Engineer: The target is a DUF86 domain-containing protein from Actinomycetes, and the binder is a nanobody. Target sequence: MTSADLLAGLVRALDHLAELTALGRERFDADVLVRLAVERLWITAGNYAGAYRVAAGVEAGTEPWSELYGYRNVLAHMLPEEISDDRVWFETVERAQRLRDELPDYP
The starting nanobody, our first template: QVQLVESGGGSVQAGGSLRLSCAASGTIDSTYSLGWFRQAPGKEREGVAALRVRDGKTYYADSVKGRFTVSLDNAKNTVYLQMNSLKPEDTALYYCAAERPAFFVTLPPRFFDYWGQGTQVTVSA

This is the structural model for those sequences.
Amino acid sequence: MTSADLLAGLVRALDHLAELTALGRERFDADVLVRLAVERLWITAGNYAGAYRVAAGVEAGTEPWSELYGYRNVLAHMLPEEISDDRVWFETVERAQRLRDELPDYP
Amino acid sequence: QVQLVESGGGSVQAGGSLRLSCAASGTIDSTYSLGWFRQAPGKEREGVAALRVRDGKTYYADSVKGRFTVSLDNAKNTVYLQMNSLKPEDTALYYCAAERPAFFVTLPPRFFDYWGQGTQVTVSA
Repeated sequence: MTSADLLAGLVRALDHLAELTALGRERFDADVLVRLAVERLWITAGNYAGAYRVAAGVEAGTEPWSELYGYRNVLAHMLPEEISDDRVWFETVERAQRLRDELPDYP
Repeated sequence: QVQLVESGGGSVQAGGSLRLSCAASGTIDSTYSLGWFRQAPGKEREGVAALRVRDGKTYYADSVKGRFTVSLDNAKNTVYLQMNSLKPEDTALYYCAAERPAFFVTLPPRFFDYWGQGTQVTVSA
């Protein structure tokens, strides 16, 4: 995949996260499938961010790539009981669009 | 398990400086974030500054930006808050806190799992 294709994948994942915030906190709290979808989308975003950083020759540790990949690692490796749903919702509301806006332009 | 012990609080006049220390017992590894919080009488606890252990990235509340600096001495497992240009509104009980796992630097107190007992800072006009 080209770096442009990887960036587009990251953008789509962040856009889907932002769209899921429209369901509201009450729906997120009540529906485990919505919570799992949000978690999976964060993991997908981190996977694309990690791949993009390498393909585009961006220095290791550069933001936002480092944070996106770090969150992927947390969500992929921790037991569900160790993951705070409140924290996941907070990060989705506060960060998904902001991180999307920080990305380079893409074709 | 992490235990946190704050020290360095005291009384100073406006414009003065203080340095708070927070000694952590147990292992603080790269998955932690360490933060400073404060609570004035009758107010809710608020985040002041936070530091991600993995890379030293910091985040500050707007009210302290440019005046306060958070730093970490990994060898001593100690986080510091250097407070300069202190104002009377900085008067509060200051807490050290930790969260794990940390990947985004954040300030809401509800996300921090381990707390110290606090150290008082009083700034007189």
All structures and outcomes here are computed rather than measured, and no experiment has checked them. First candidate: F104Y, in CDR3. What does one added hydroxyl do?

Analyst: The modelled interface deteriorates sharply, so the template stays as it is. F104 sits against the target's W42, E67, Y71, E91, R95 and L99, while its backbone hydrogen-bonds to R87. With Y104, the model finds no reliable placement. The likely problem is a polar hydroxyl in a partly greasy pocket.

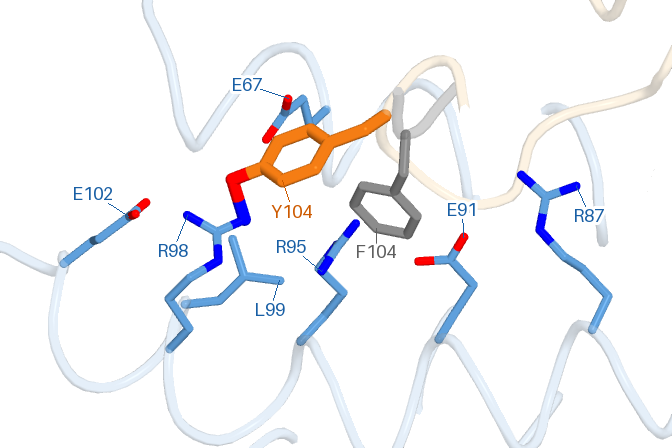
F104Y, with the old side chain in gray, the new one in orange, and target residues E67, R87, E91, R95, R98, L99 and E102 in blue. Dashes in these pictures mark polar contacts in a single prediction; the discussion ignores those that don't recur across predictions.

Engineer: Next, D55Y in CDR2. D55 lies close to the target's E63, two negative charges side by side. Does tyrosine suit the spot?

Analyst: It probably ranks worse, though that call is less certain, and D55 stays. Y55 does touch the target's G61 and S66, and the like-charge clash is gone. But the binder's R52 and K57 both lose their salt bridges with the target's E67, a loss that may outweigh the relief.

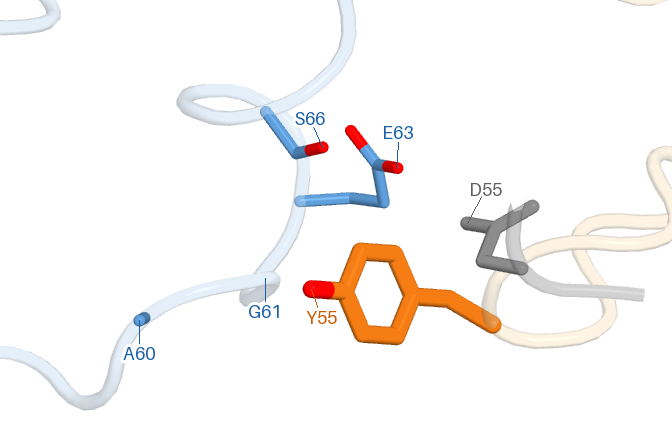
D55Y beside target residues A60, G61, E63 and S66.

Engineer: Back to CDR3 for T106Q. T106 rests on the target's R87. What does a longer, polar side chain do?

Analyst: Computed binding goes down, and T106 is kept. Q106 leaves R87 and lies against the target's F90 instead, while the backbone of the binder's P101 gains a hydrogen bond to R87. That gain isn't enough, perhaps because a polar amide is a modest partner for an aromatic ring.

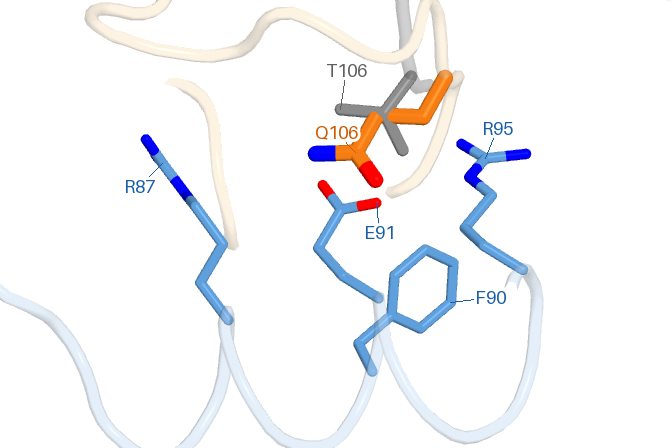
T106Q with target residues R87, F90, E91 and R95.

Engineer: One position earlier, V105K. V105 uses its backbone to hydrogen-bond to the target's R95. Does the side chain matter, then?

Analyst: Apparently so: this candidate is far inferior by the score, and V105 remains. K105 has no dependable position in the model. Lysine brings a positive charge close to R95, which is also positive, so repulsion is a reasonable suspect.

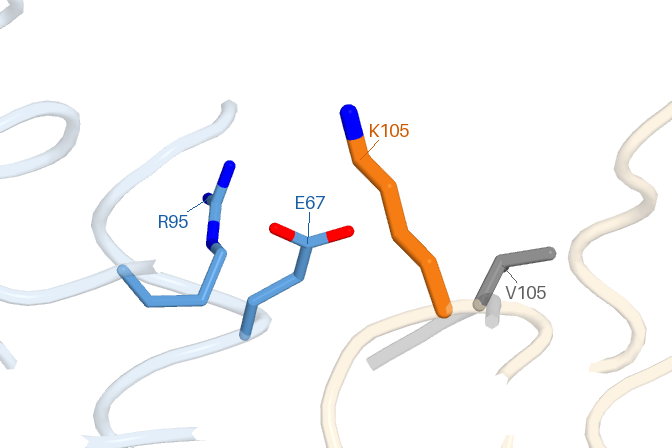
V105K with target residues E67 and R95.

Engineer: Now a pair in CDR3, F103V + T106W. F103 touches the target's G70, Y71 and V74, and T106 touches R87. One side chain shrinks and the other grows.

Analyst: The pair ranks far better, and both substitutions enter the template. V103 keeps G70 and Y71 and reaches E67, though it gives up V74. W106 gains a backbone hydrogen bond to R95, and the binder's L107 now meets F90. There are costs: K57 loses its salt bridge with E67, and F104 its backbone hydrogen bond to R87. The redistribution may suit the surface better, but this candidate can't divide the credit between the two.

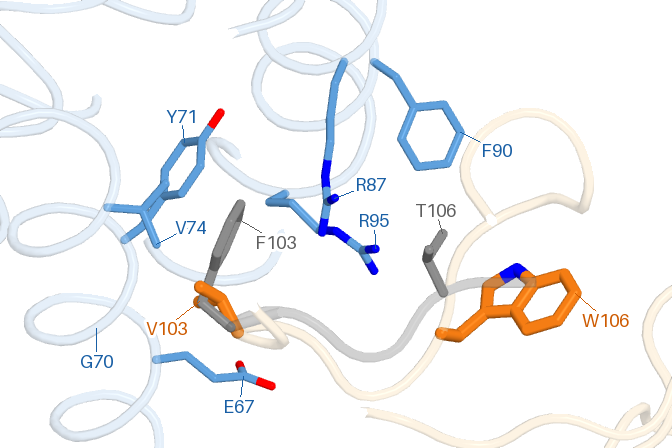
F103V + T106W with target residues E67, G70, Y71, V74, R87, F90 and R95.

Engineer: On that template, R54Y + F111Y. R54, in CDR2, hydrogen-bonds to the target's S66; F111, in CDR3, lies against D86, R87 and F90.

Analyst: The modelled interface gets much worse, and neither substitution is kept. Neither new tyrosine is placed with confidence. R54Y removes a positive charge from a region containing the target's E63 and E67, which may hurt, but the pair alone can't say which change does the damage.

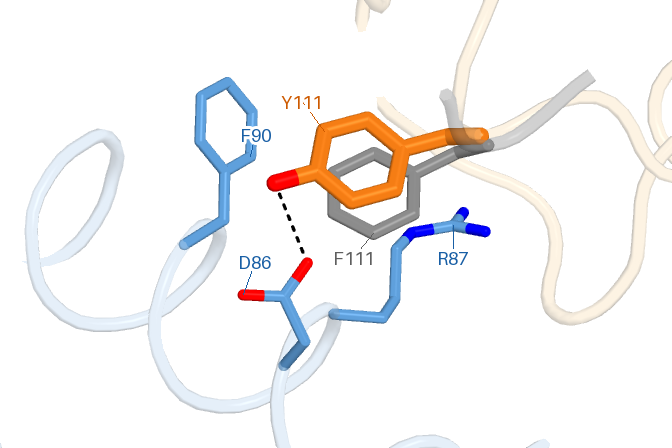
The F111Y half of the pair, with target residues D86, R87 and F90.

Engineer: Then R54S + R100Y. R54 still hydrogen-bonds to S66, while R100, in CDR3, only grazes the target's R87.

Analyst: Computed binding drops heavily, so both arginines stay. The model can't position S54 or Y100 reliably. Serine is short and uncharged, so losing arginine's reach and charge is a plausible cause, though R100Y may contribute too.

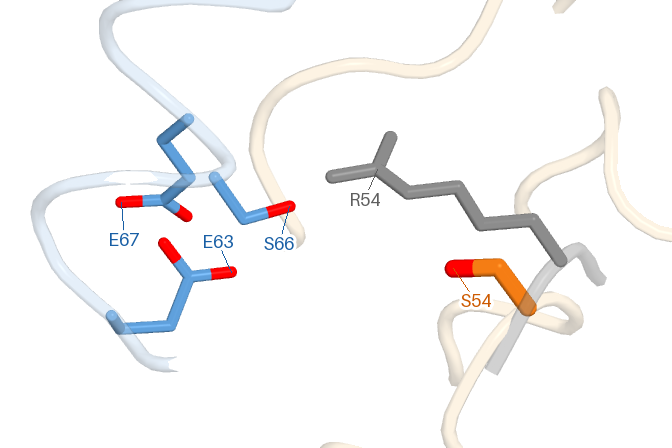
The R54S half of the pair, with target residues E63, S66 and E67.

Engineer: K57H, in CDR2. K57 has only a faint contact with the target's E63 in this template.

Analyst: It ranks worse, and K57 is retained. H57 touches E63 just as faintly, so the contacts don't explain the drop. Histidine is mostly neutral at physiological pH, so weaker attraction to the acidic patch is one possibility.

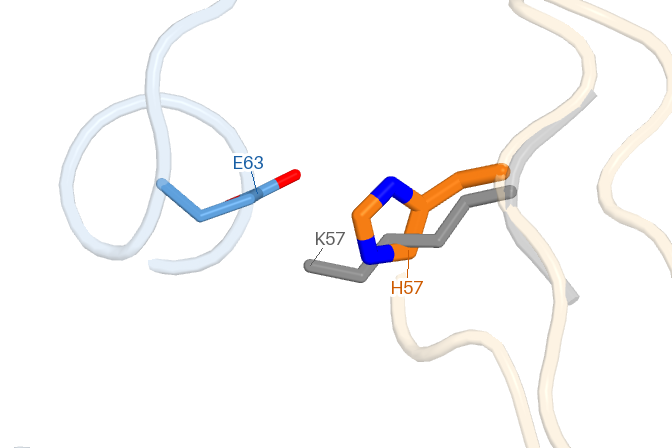
K57H beside target residue E63.

Engineer: E99Y, at the start of CDR3. E99 forms a salt bridge with the target's R87, and tyrosine would give that up.

Analyst: Even so, the candidate is superior by the score, and Y99 joins V103 and W106 in the template. Y99 lies against R87, and an aromatic ring can partner a positive charge well. Around it, K57 settles on E63, P101 gains a backbone hydrogen bond to R87, and L107 also touches R87. F104 loses its contact with Y71.

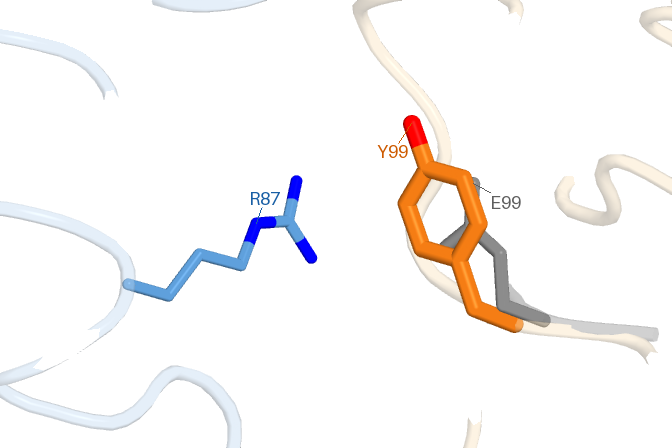
E99Y with target residue R87.

Engineer: With K57 now resting more firmly on E63, K57H is worth asking about again. Does the new setting change the answer?

Analyst: No, it is again inferior, and lysine stays. H57 leaves E63 and only grazes the target's G61. Here the contacts agree with the charge argument: the mostly neutral side chain loses its acidic partner.

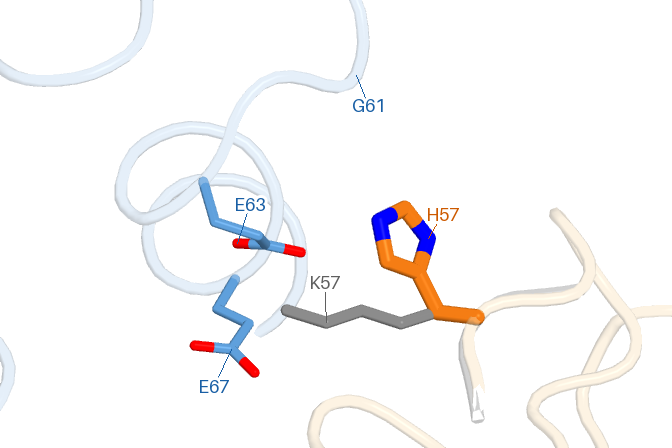
K57H on the newer template, with target residues G61, E63 and E67.

Engineer: P108K, in CDR3. P108 sits on the target's F90. Can a lysine do that job?

Analyst: Computed binding falls, and P108 is kept. K108 still touches F90, R100 gains a salt bridge with the target's E82, F104 regains Y71, and W106 reaches F90. But K57 loses E63, and the backbone hydrogen bonds from P101 to R87 and from W106 to R95 disappear. A charged side chain is probably a poorer match for F90 than proline.

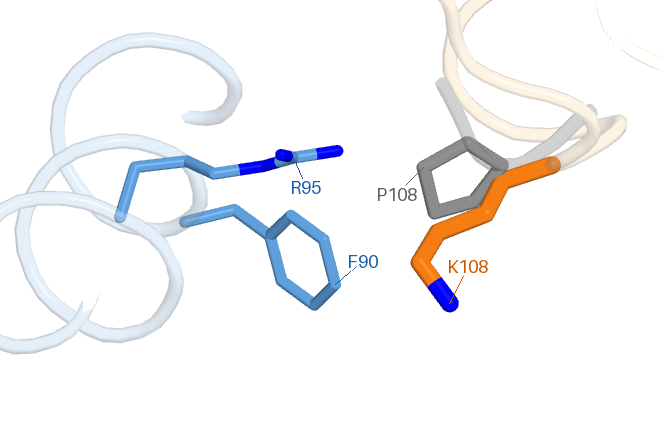
P108K with target residues F90 and R95.

Engineer: F111L, on its own this time. F111 still covers D86, R87 and F90, and leucine is greasy too.

Analyst: Yet the modelled interface deteriorates badly, and F111 stays. L111 gets no trustworthy placement. Leucine keeps the hydrophobic character but lacks the ring, which suggests that aromaticity matters beside R87 and F90.

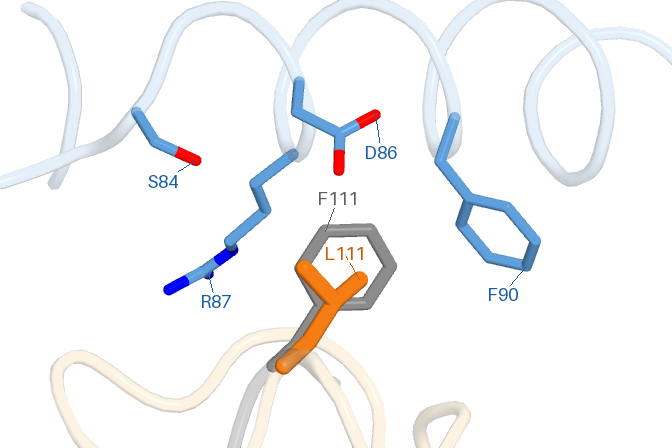
F111L laid onto the earlier design's pose, with target residues S84, D86, R87 and F90.

Engineer: F104V. Earlier, tyrosine tested polarity here; valine tests size. F104 now touches E67, E91, R95 and L99.

Analyst: This one ranks far worse, and F104 is retained. V104 reaches only E67 and R95. In CDR2, R52 loses its salt bridge with E67, R54 its hydrogen bond to S66, and K57 its contact with E63. Valine is probably too small to fill the space.

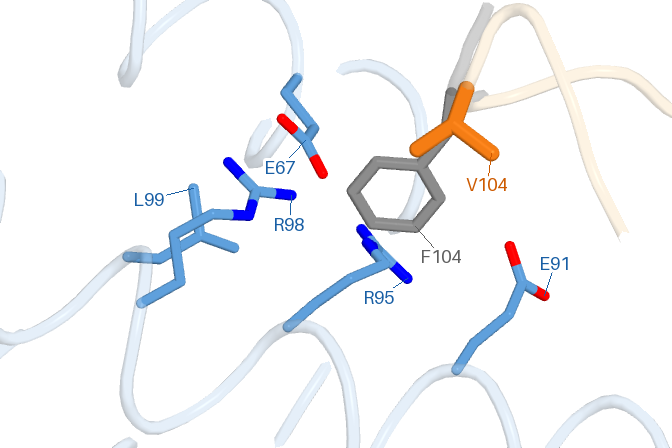
F104V with target residues E67, E91, R95, R98 and L99.

Engineer: R54Y alone, then, separated from F111Y. R54 still hydrogen-bonds to S66.

Analyst: Computed binding again goes down by a wide margin, and R54 stays. Y54 merely brushes S66 and makes no hydrogen bond. So R54Y is damaging by itself, in keeping with a need for arginine's positive charge near E63 and E67.

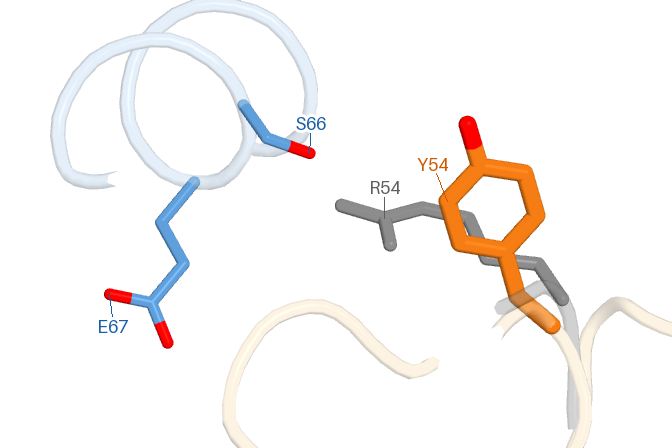
R54Y with target residues S66 and E67.

Engineer: V103F restores the original phenylalanine at 103 while W106 and Y99 stay. V103 now touches E67, G70, Y71 and V74.

Analyst: The candidate is far inferior, so V103 remains. F103 keeps G70, Y71 and V74 and adds R87 and E91, but loses E67, and R52 drops its salt bridge with E67. More contacts don't mean a better fit here; the larger ring may crowd its surroundings. In this setting, valine clearly earns its place.

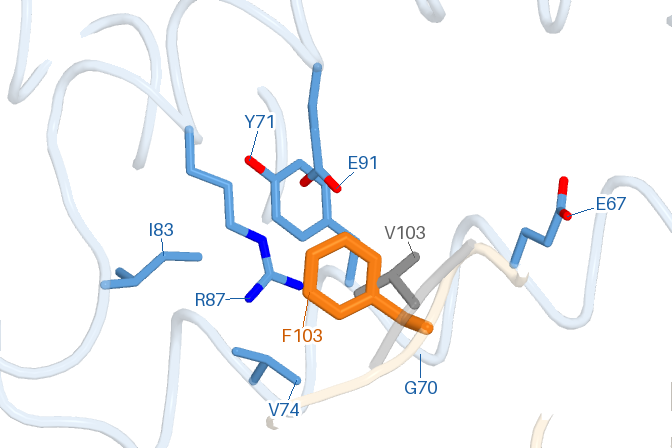
V103F with target residues E67, G70, Y71, V74, I83, R87 and E91.

Engineer: A pair across two loops: R52S + P101G. R52, in CDR2, forms salt bridges with E63 and E67. P101, in CDR3, touches V74 and M78 and has its backbone hydrogen bond to R87.

Analyst: The modelled interface worsens greatly, and the template keeps R52 and P101. Neither replacement is placed convincingly. Serine can't replace arginine's charge, and glycine has no side chain to offer V74 and M78, but the two effects can't be separated here.

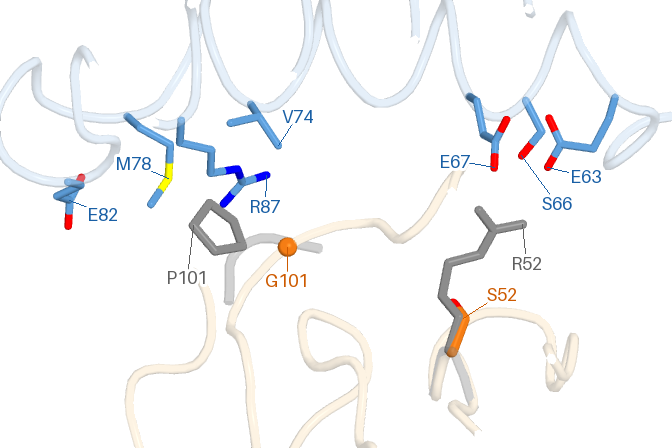
R52S + P101G laid onto the earlier design's pose, with target residues E63, S66, E67, V74, M78, E82 and R87.

Engineer: K57H + F111Y. The template has K57 on E63 and F111 on D86, R87 and F90.

Analyst: It ranks about level with the template, so neither substitution is adopted. H57 hydrogen-bonds to E63 and to the backbone of G61. Y111 keeps all of F111's contacts and adds a hydrogen bond to D86. R100 also gains a salt bridge with E82, and F104 regains Y71. Tyrosine keeps the aromatic ring, which may be why it is tolerated.

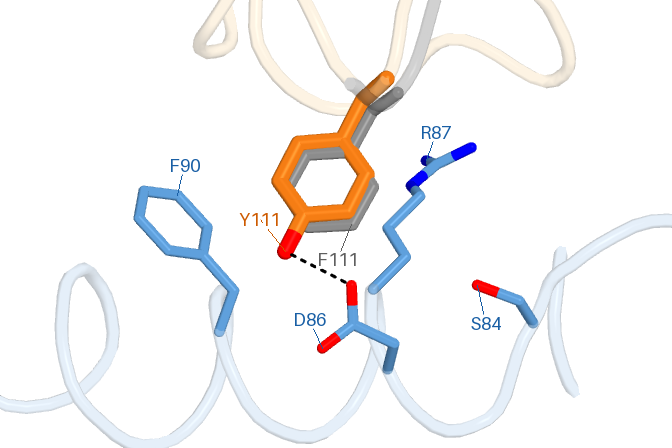
The F111Y half of the pair, with target residues S84, D86, R87 and F90.

Engineer: R110E, in CDR3. R110 forms a salt bridge with the target's D86, so this substitution puts a negative charge near another.

Analyst: It ranks better, and E110 enters the template. E110 has no lasting contact with the target. R100 gains its salt bridge with E82 and F104 regains Y71, but both also appeared in candidates that did not improve, so the contacts don't really explain this result.

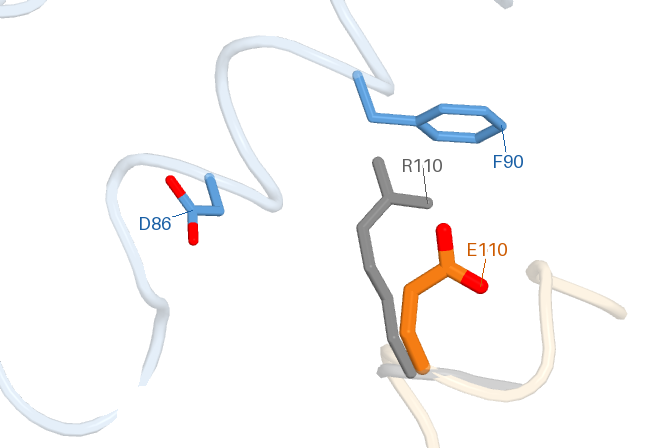
R110E with target residues D86 and F90.

Engineer: R52N, by itself. R52 still bridges E63 and E67; asparagine is polar but uncharged.

Analyst: Computed binding falls steeply, and R52 stays. N52 has no settled position in the model. Losing the positive charge opposite two glutamates is the simplest explanation.

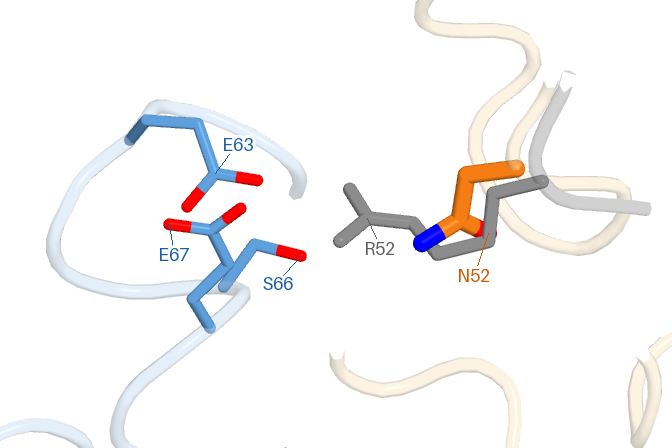
R52N laid onto the earlier design's pose, with target residues E63, S66 and E67.

Engineer: Which design stands at the end?

Analyst: The template with F103V, T106W, E99Y and R110E, which ranks far better than the start. Its sequence: QVQLVESGGGSVQAGGSLRLSCAASGTIDSTYSLGWFRQAPGKEREGVAALRVRDGKTYYADSVKGRFTVSLDNAKNTVYLQMNSLKPEDTALYYCAAYRPAVFVWLPPEFFDYWGQGTQVTVSA

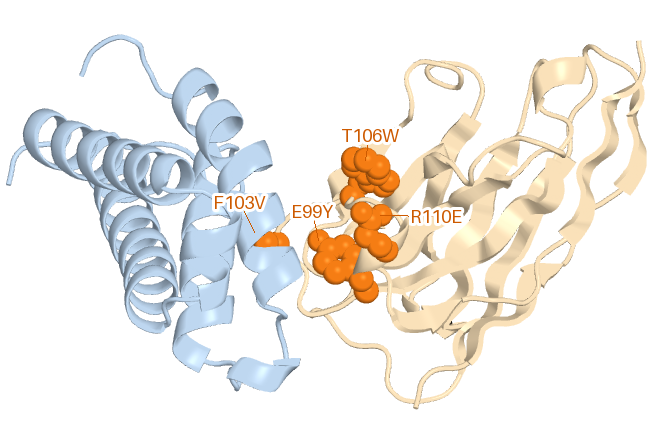
The whole final complex, target in pale blue and binder in pale orange, with the side chains that differ from the start as orange spheres.

Engineer: So what does this target want from a binder?

Analyst: The predictions favor positive charge in CDR2 facing the target's E63, S66 and E67. Keep arginine at 52 and 54. Lysine is preferred at 57: histidine alone ranks worse twice, and only holds level alongside F111Y. D55 sits awkwardly near E63, but tyrosine is probably no improvement.

In CDR3, they favor shape and greasy or aromatic character. Position 104 wants phenylalanine, neither more polar nor smaller. Position 103 wants compact valine. Position 111 wants an aromatic ring: phenylalanine is the safe choice, and tyrosine is tolerated in one pairing. Tyrosine suits 99, against R87, and proline suits 108, against F90. Tryptophan at 106 arrived together with V103, so its own share is unknown; glutamine there is a step down from the original threonine.

Avoid lysine at 105, near R95. Glutamate is favored at 110, for reasons the contacts leave open. P101 and R100 make useful modelled contacts, but were changed only alongside key arginines, so their individual importance remains unsettled.